# Fitting a minibinder to a Novosphingobium thioredoxin

The target is a thiol-disulfide isomerase, or thioredoxin, from Novosphingobium.

Target sequence: MLVPALAVAGCDRQGQRDSQPQSSPSATETAGEKKFNGTLDISNRGKDMPDFTVTDPSGKALKLRDLKGTPVLVNVWATWCGPCKLEMPELDKLASDNKGKLRVLTIAQDIEGAAKVSPYFAENKFAALEPWLDPENNFGFFYETGVLPTTVLYDKDGKEVWRMIGAHDWSGPRTAAMLADTLGQ

Starting binder: QSIEEIFKAYYNFVKKLLKEGNKKKAEFLAKYFLRTLELMMDEVGEEKYKRFEKEFEELFKKN

Backbone model:
Amino acid sequence: MLVPALAVAGCDRQGQRDSQPQSSPSATETAGEKKFNGTLDISNRGKDMPDFTVTDPSGKALKLRDLKGTPVLVNVWATWCGPCKLEMPELDKLASDNKGKLRVLTIAQDIEGAAKVSPYFAENKFAALEPWLDPENNFGFFYETGVLPTTVLYDKDGKEVWRMIGAHDWSGPRTAAMLADTLGQ
Amino acid sequence: QSIEEIFKAYYNFVKKLLKEGNKKKAEFLAKYFLRTLELMMDEVGEEKYKRFEKEFEELFKKN
């Protein structure tokens, strides 16, 4: 028998070199979990940004009223909220790409505050997003949309332009159009 | 952290609001949590969701 069992490790059977594109086990896994079904709502246009103060895990404070002069995108989320987490990397890129033109604030609703939010940020290593905390859920009670995520755009004068109720594809082409007038683009 | 642990935190917050006489906020917070879970049923599962819903209902009946 020729080297039957060893008909060669080097025998180049197409089938074995056809590493299936499985090594690009890509793509299909995410379809059912990406639910970008948010609703754009303009019914609160012109309302003032809330005069809240948020803190980060180090105790650094940010007063929202101090942000007038630059458009602000407020994102209300939580670490346990699956749809919220799907959009966080896209929000980070949006914030990075619009530095100096748009302030993106991700306001965590986790009741346990830093104990939940800090590990999430340590794991994800965002380039621009900051771990603002709202364990009393003041933003949730203020907006009253009844769902996470909720995202609200304010112009440079602190006036609401629109809100997105539910998850949105912030990396998609609609986002640039939705921001253009407010950013003067 | 499991969704069970997160539910317990929200349950206790709702309970605290009820004790403070803040019924409207308590009801809103419970609905807020449940409504958000509806958007992630693949992770939560129907059985857990219905159990959480029932636990909130019983909490409100007692207060």
């Amino acid at each position: 028998m020729l080297v039957p069992a060893l008909a060669v490790a080097g025998c180049d059977r197409q089938g074995q070199r056809d590493s299936q594109p499985q090594s690009s086990p890509s793509a299909t896994e995410t379809a059912g979990e990406k639910k970008f079904n948010g609703t754009l709502d303009i019914s609160n246009r012109g309302k003032d940004m809330p005069d809240f103060t948020v803190t980060d895990p180090s105790g650094k404070a940010l007063k929202l009223r101090d942000l007038k002069g630059t458009p602000v995108l407020v994102n209300v989320w939580a670490t346990w909220c699956g749809p919220c987490k799907l959009e966080m990397p896209e929000l980070d890129k949006l914030a990075s790409d619009n530095k100096g033109k748009l302030r993106v604030l991700t306001i965590a609703q986790d009741i346990e505050g830093a104990a939940k939010v800090s590990p999430y940020f340590a794991e994800n290593k965002f380039a621009a997003l900051e771990p603002w905390l709202d364990p009393e859920n003041n933003f949730g009670f203020f907006y009253e949309t009844g769902v996470l995520p909720t995202t609200v755009l304010y112009d440079k004068d602190g006036k609401e332009v629109w809100r997105m109720i539910g998850a949105h594809d912030w990396s998609g082409p609609r986002t640039a159009a939705m921001l253009a007038d407010t950013l003067g683009q | 952290q499991s969704i069970e642990e997160i539910f317990k935190a929200y349950y206790n917050f709702v309970k605290k609001l009820l004790k403070e006489g803040n019924k409207k906020k308590a009801e809103f917070l419970a609905k807020y949590f449940l409504r958000t879970l509806e958007l992630m049923m693949d992770e939560v599962g129907e059985e857990k969701y219905k159990r959480f819903e029932k636990e909130f209902e019983e909490l409100f009946k007692k207060n």

The site includes target Trp80, Cys81 and Pro83, a patch around Ile111, and a stretch from Glu136 to Leu148. The binder meets it with two helices. Residues numbered up to 63 belong to the binder unless stated otherwise, and higher numbers belong to the target.

All structures and binding effects described here are computed, not measured. Each mutant is made from the best design so far and compared with it.

## The second helix against Phe141 and Trp80

May I ask whether Phe28→His is bad news for binding?

Prediction: Yes, it's bad news. Binder Phe28 lies against target Gly140, Phe141, Glu144 and Gly146, whereas histidine loses both glycines. Glycine leaves the backbone exposed, and the larger, nonpolar ring probably covers it better. The starting design stays.

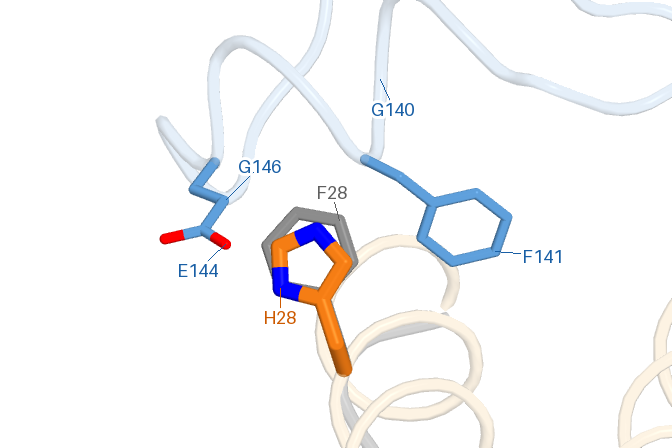
Phe28→His, with the old side chain gray, the new one orange, and target Gly140, Phe141, Glu144 and Gly146 blue. In every panel, a dashed line is a polar contact in that particular model; the text follows the consensus of the predictions, so the two can differ.

Weaker or stronger: the binder with Leu37→His?

Prediction: Much weaker. Histidine still touches target Trp80, as leucine does, but the binder shifts and its Phe28 leaves Gly146. A polar ring seems ill suited to this hydrophobic contact, and leucine is kept.

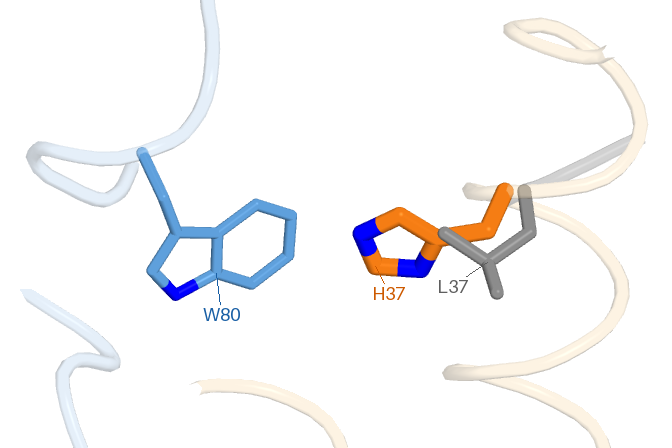
Leu37→His beside target Trp80, with the old binder laid onto the new pose.

## The first helix near Ile111

Would you classify Ala9→Glu as affinity-enhancing, affinity-reducing or neutral?

Prediction: Affinity-enhancing. Alanine hardly reaches target Ile111, while glutamate rests against Ile111 and Glu112 and forms a salt bridge with Lys116. Binder Tyr10 and Lys25 also gain hydrogen bonds. These gains apparently outweigh the nearby like charge of Glu112, and Glu9 is carried forward.

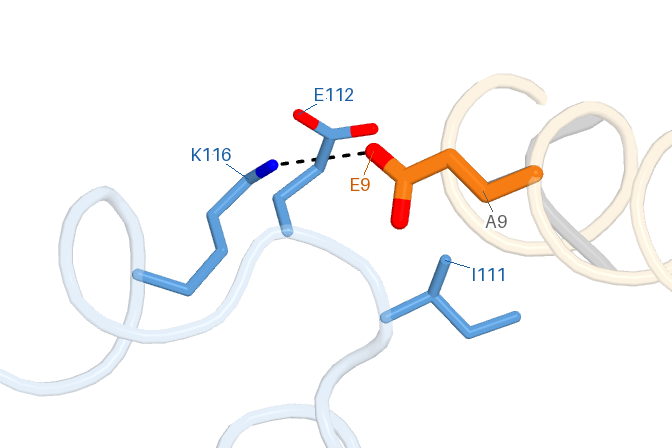
Ala9→Glu with target Ile111, Glu112 and Lys116.

## Along the second helix and the loop beyond

Is the Phe28→Ile/Thr36→Gln/Met40→Asn mutant a poorer binder than the best design so far?

Prediction: Yes, a far poorer binder. Ile28 misses both target glycines. Gln36 loses threonine's contact with Cys81 and its hydrogen bond to the Leu148 backbone. Asn40 only grazes Pro83, where methionine covers Trp80, Cys81 and Pro83. The binder shifts, and no single substitution can take the blame.

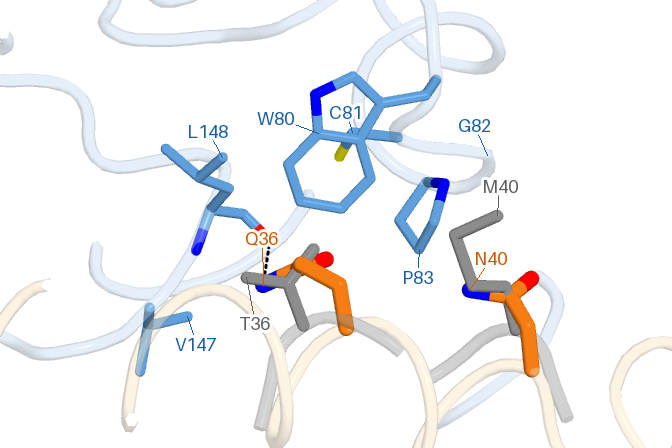
Thr36→Gln/Met40→Asn near target Trp80, Cys81, Pro83 and Leu148.

How should Asp42→Asn rank against the best design so far?

Prediction: About level with it. Neither side chain makes a lasting target contact from this binder loop, which may be why removing the charge matters little. Asp42 stays.

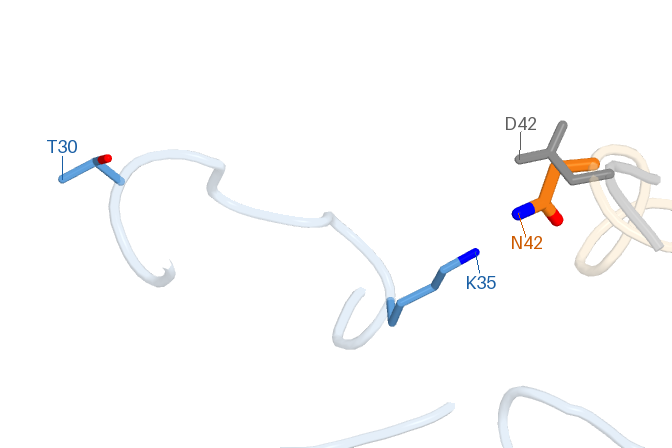
Asp42→Asn with the target's Thr30 and Lys35.

If you don't mind my asking, is Lys25→Thr/Phe28→His/Leu39→Ile bad news for binding?

Prediction: Yes, very bad news. The mutant cannot be placed reliably on the target, so its contacts are unknown. It alters Lys25, which hydrogen-bonds to target Asn138 and the Glu136 backbone, and Leu39, which touches Val147. It also includes His28, already unfavorable alone.

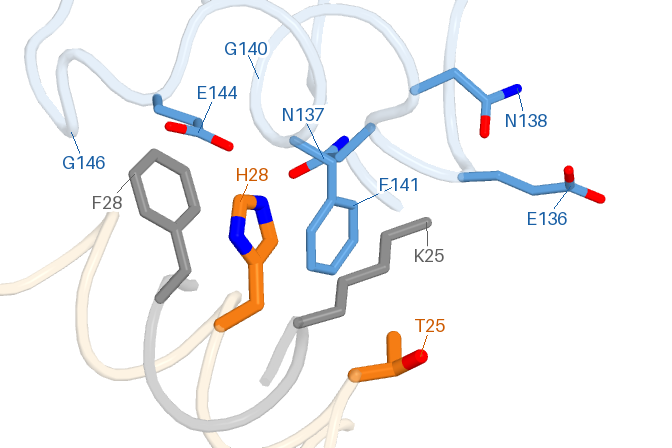
Lys25→Thr/Phe28→His near target Glu136, Asn138, Phe141 and Glu144.

Weaker or stronger: the binder with Lys24→Met/Phe28→Lys/Met40→Leu?

Prediction: Much weaker. Lys28 gains a salt bridge with target Glu144 but gives up the glycines. Position 24 loses Phe141, position 40 loses Cys81, and the binder shifts. An added charge pair seems unable to repay the combined losses.

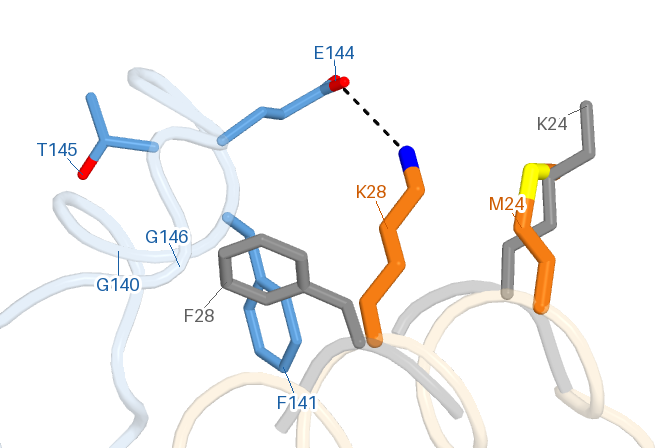
Lys24→Met/Phe28→Lys near target Gly140, Phe141, Glu144 and Gly146.

Is Leu29→Lys/Lys31→Leu/Tyr32→Asn affinity-enhancing, affinity-reducing or neutral?

Prediction: Strongly affinity-reducing. Binder Tyr32 spans target Gly140, Gly146, Val147 and Leu148, but the shorter asparagine reaches only Gly146. Lys29 adds a hydrogen bond to Asn137 and contact with Phe141, while position 31 has little contact either way. The binder shifts and Tyr10 changes hydrogen-bond partners, so the cost may extend beyond the substituted positions.

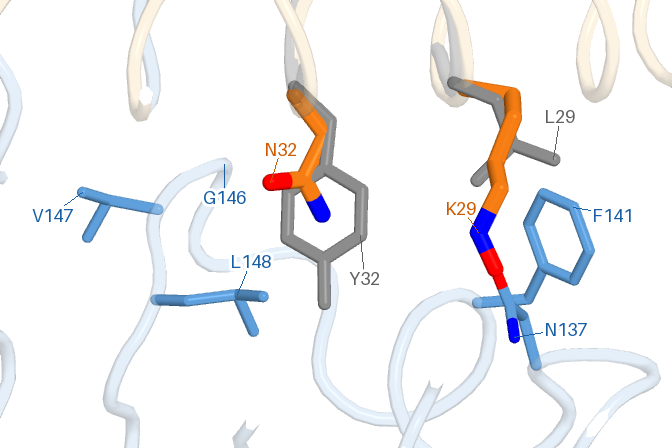
Leu29→Lys/Tyr32→Asn near target Asn137, Phe141 and Gly146 to Leu148, with the old binder laid onto the new pose.

Is the Leu29→Val mutant a poorer binder than the best design so far?

Prediction: No, it is a better binder. Valine merely brushes target Asn137, which leucine rests against, so the local contact does not explain the gain. The smaller side chain may let its neighbors settle: binder Phe13 reaches Asn137, Lys16 forms a salt bridge with Glu136, and Tyr10 moves a hydrogen bond from Asn137 to Trp80, although Tyr32 loses some packing. Val29 joins Glu9 in the best design so far.

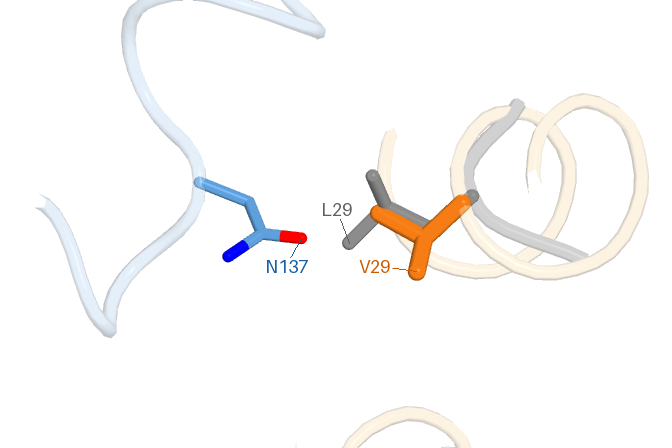
Leu29→Val beside target Asn137.

## Between Ile111 and Glu136

Where should Phe13→Gly rank against the best design so far?

Prediction: Far below it. The binder's ring spans target Ile111, Glu136 and Asn137, and glycine holds none of them. The Lys16 salt bridge also disappears, and glycine's flexibility may loosen the helix.

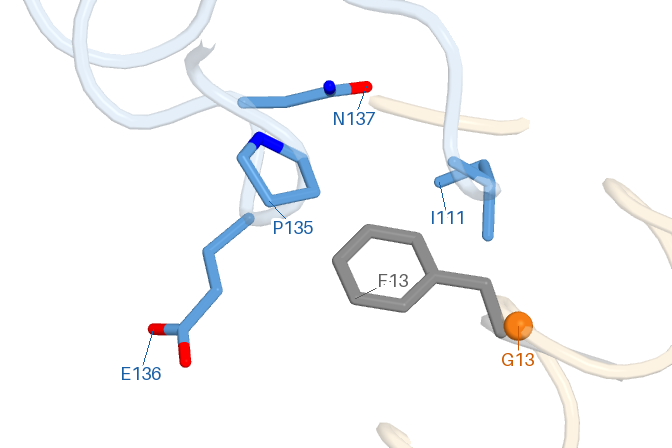
Phe13→Gly with target Ile111, Pro135, Glu136 and Asn137.

May I ask whether Phe13→Leu is bad news for binding?

Prediction: Yes, very bad news. Leucine keeps target Ile111 but misses Glu136 and Asn137. Since leucine is hydrophobic and suits a helix, the breadth of the aromatic ring is probably what counts here. Phe13 stays.

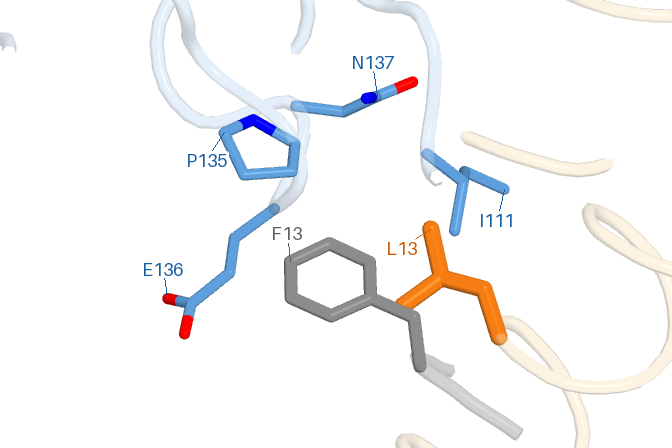
Phe13→Leu with target Ile111, Pro135, Glu136 and Asn137.

## Across both helices, from Trp80 to Leu148

Weaker or stronger: the binder with Lys16→Arg/Lys25→Leu/Thr36→Asn?

Prediction: Much weaker. Arg16 preserves the salt bridge with target Glu136. Leu25 still touches Phe141 but cannot make lysine's hydrogen bonds to Glu136 and Asn138. Asn36 keeps the Leu148 backbone bond and adds one to Gly146, while trading Cys81 for Val147. The losses at 25 and 36 are both plausible causes, but neither is isolated.

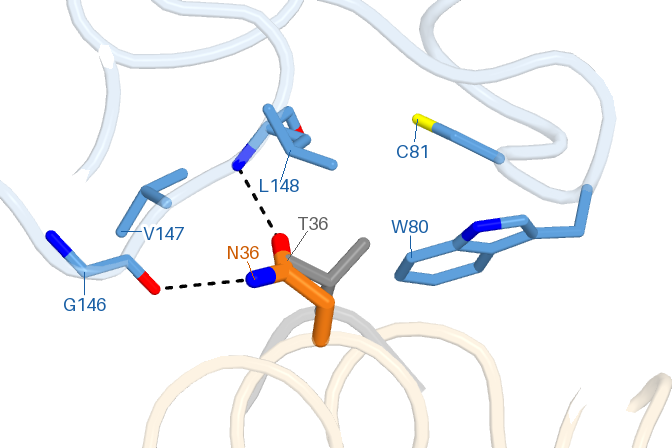
Thr36→Asn among target Trp80, Cys81, Gly146, Val147 and Leu148.

How would you classify Ile6→Asp/Tyr10→Thr/Thr36→Trp: affinity-enhancing, affinity-reducing or neutral?

Prediction: Strongly affinity-reducing. All three original residues touch target Trp80, and no trustworthy bound arrangement emerges without them. A new charge at 6, a missing ring at 10 and extra bulk at 36 could each disturb that cluster.

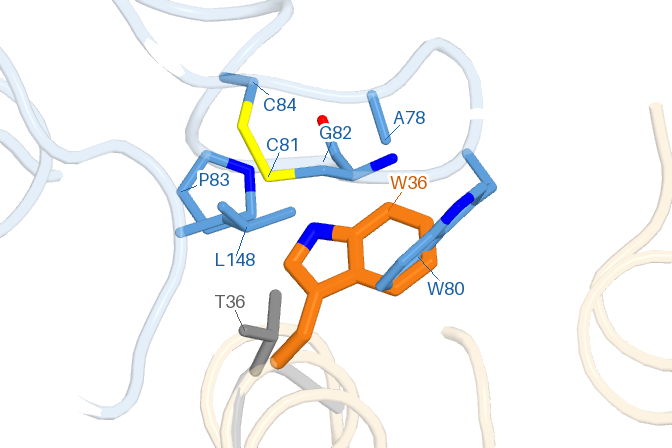
Thr36→Trp near target Trp80, Cys81, Pro83 and Leu148, with the mutant laid onto the earlier design's pose.

Does Glu9→Pro make a poorer binder than the best design so far?

Prediction: Yes, a poorer binder. Proline still meets target Ile111 and Glu112 but loses the salt bridge with Lys116. It also lacks the backbone hydrogen that helices use for bonding, so strain may contribute. Glu9 stays.

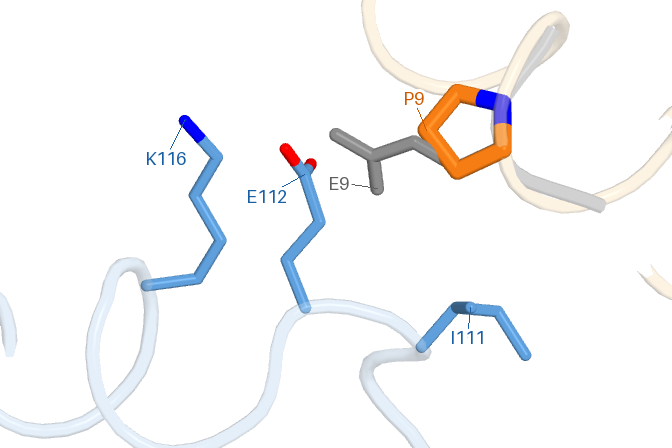
Glu9→Pro with target Ile111, Glu112 and Lys116.

How should Tyr10→Met/Phe28→Tyr/Met40→Tyr rank against the best design so far?

Prediction: Far below it. Tyr28 retains the ring's contacts and adds hydrogen bonds to the target backbone at Gly140, Thr145 and Gly146. However, Met10 loses the hydrogen bonds to Trp80 and the Gln109 backbone, and Tyr40 keeps Pro83 but leaves Trp80 and Cys81. Those losses may dominate, and the effect of Tyr28 alone is unknown.

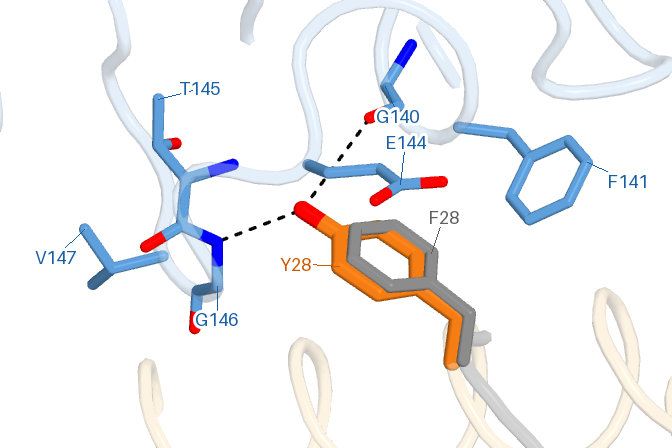
Phe28→Tyr with target Gly140, Phe141 and Glu144 to Val147.

Might I ask whether Ile6→Val/Lys24→Ile/Tyr32→Glu is bad news for binding?

Prediction: No, it's good news. Val6 and Ile24 maintain the contacts with target Trp80 and Phe141, respectively. Glu32 keeps tyrosine's hydrogen bond to Asn137 and its contacts with Gly146 and Leu148, adding a hydrogen bond to Gln109 and contact with Val147. Binder Arg35 gains a bond to the Thr145 backbone, though Glu9 loses its salt bridge. The richer polar network may help, but the credit belongs to the three substitutions together, and all are kept.

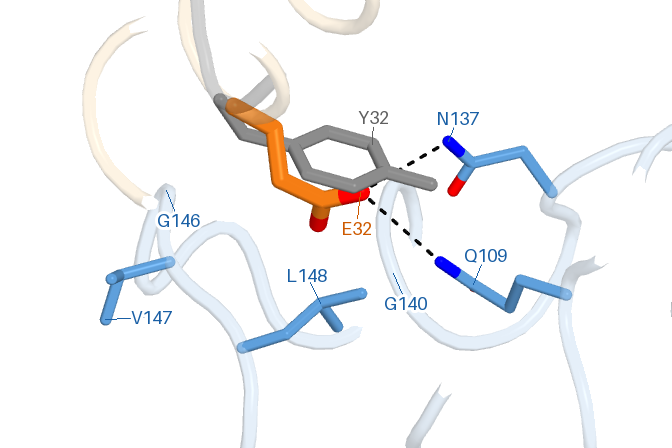
Tyr32→Glu with target Gln109, Asn137, Gly140 and Gly146 to Leu148.

## The whole interface

The best design overall carries Ile6→Val/Ala9→Glu/Lys24→Ile/Leu29→Val/Tyr32→Glu. It is predicted to bind far better than the start, and its interface is modelled with confidence.

Final binder: QSIEEVFKEYYNFVKKLLKEGNKIKAEFVAKEFLRTLELMMDEVGEEKYKRFEKEFEELFKKN

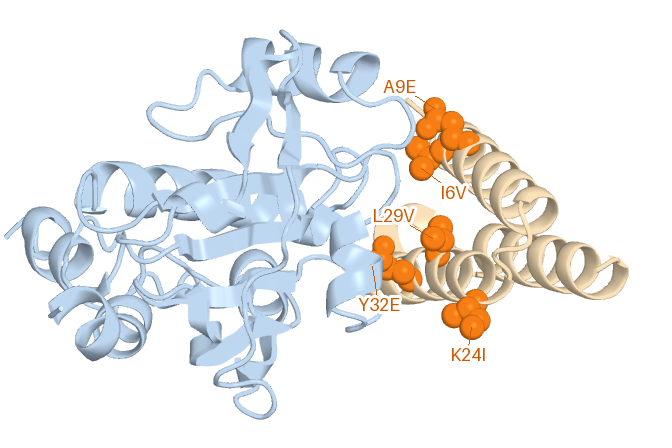
The final complex, with the target pale blue, the binder pale orange, and side chains that differ from the start as orange spheres.

The predictions favor broad aromatic rings at two binder positions: Phe13 across target Ile111 and Glu136, and Phe28 over Phe141 and the nearby glycines. Around target Trp80 they favor a largely hydrophobic cluster of Val6, Tyr10, Phe33, Thr36, Leu37 and Met40, though only Leu37 is tested alone.

Around these contacts, the favored design places polar groups where they reach partners. Tyr10 bonds to target Trp80, Lys16 to Glu136, Lys25 to Glu136 and Asn138, Glu32 to Gln109 and Asn137, and Thr36 to the Leu148 backbone. Single substitutions also support glutamate at 9 and the compact valine at 29, while position 42 appears indifferent to losing its charge.

The predictions argue against glycine or leucine at 13, histidine at 28 or 37, and proline at 9. They also disfavor combinations that strip packing from the target's Trp80 region or its Gly140 to Leu148 stretch, even when a new hydrogen bond or salt bridge comes in exchange.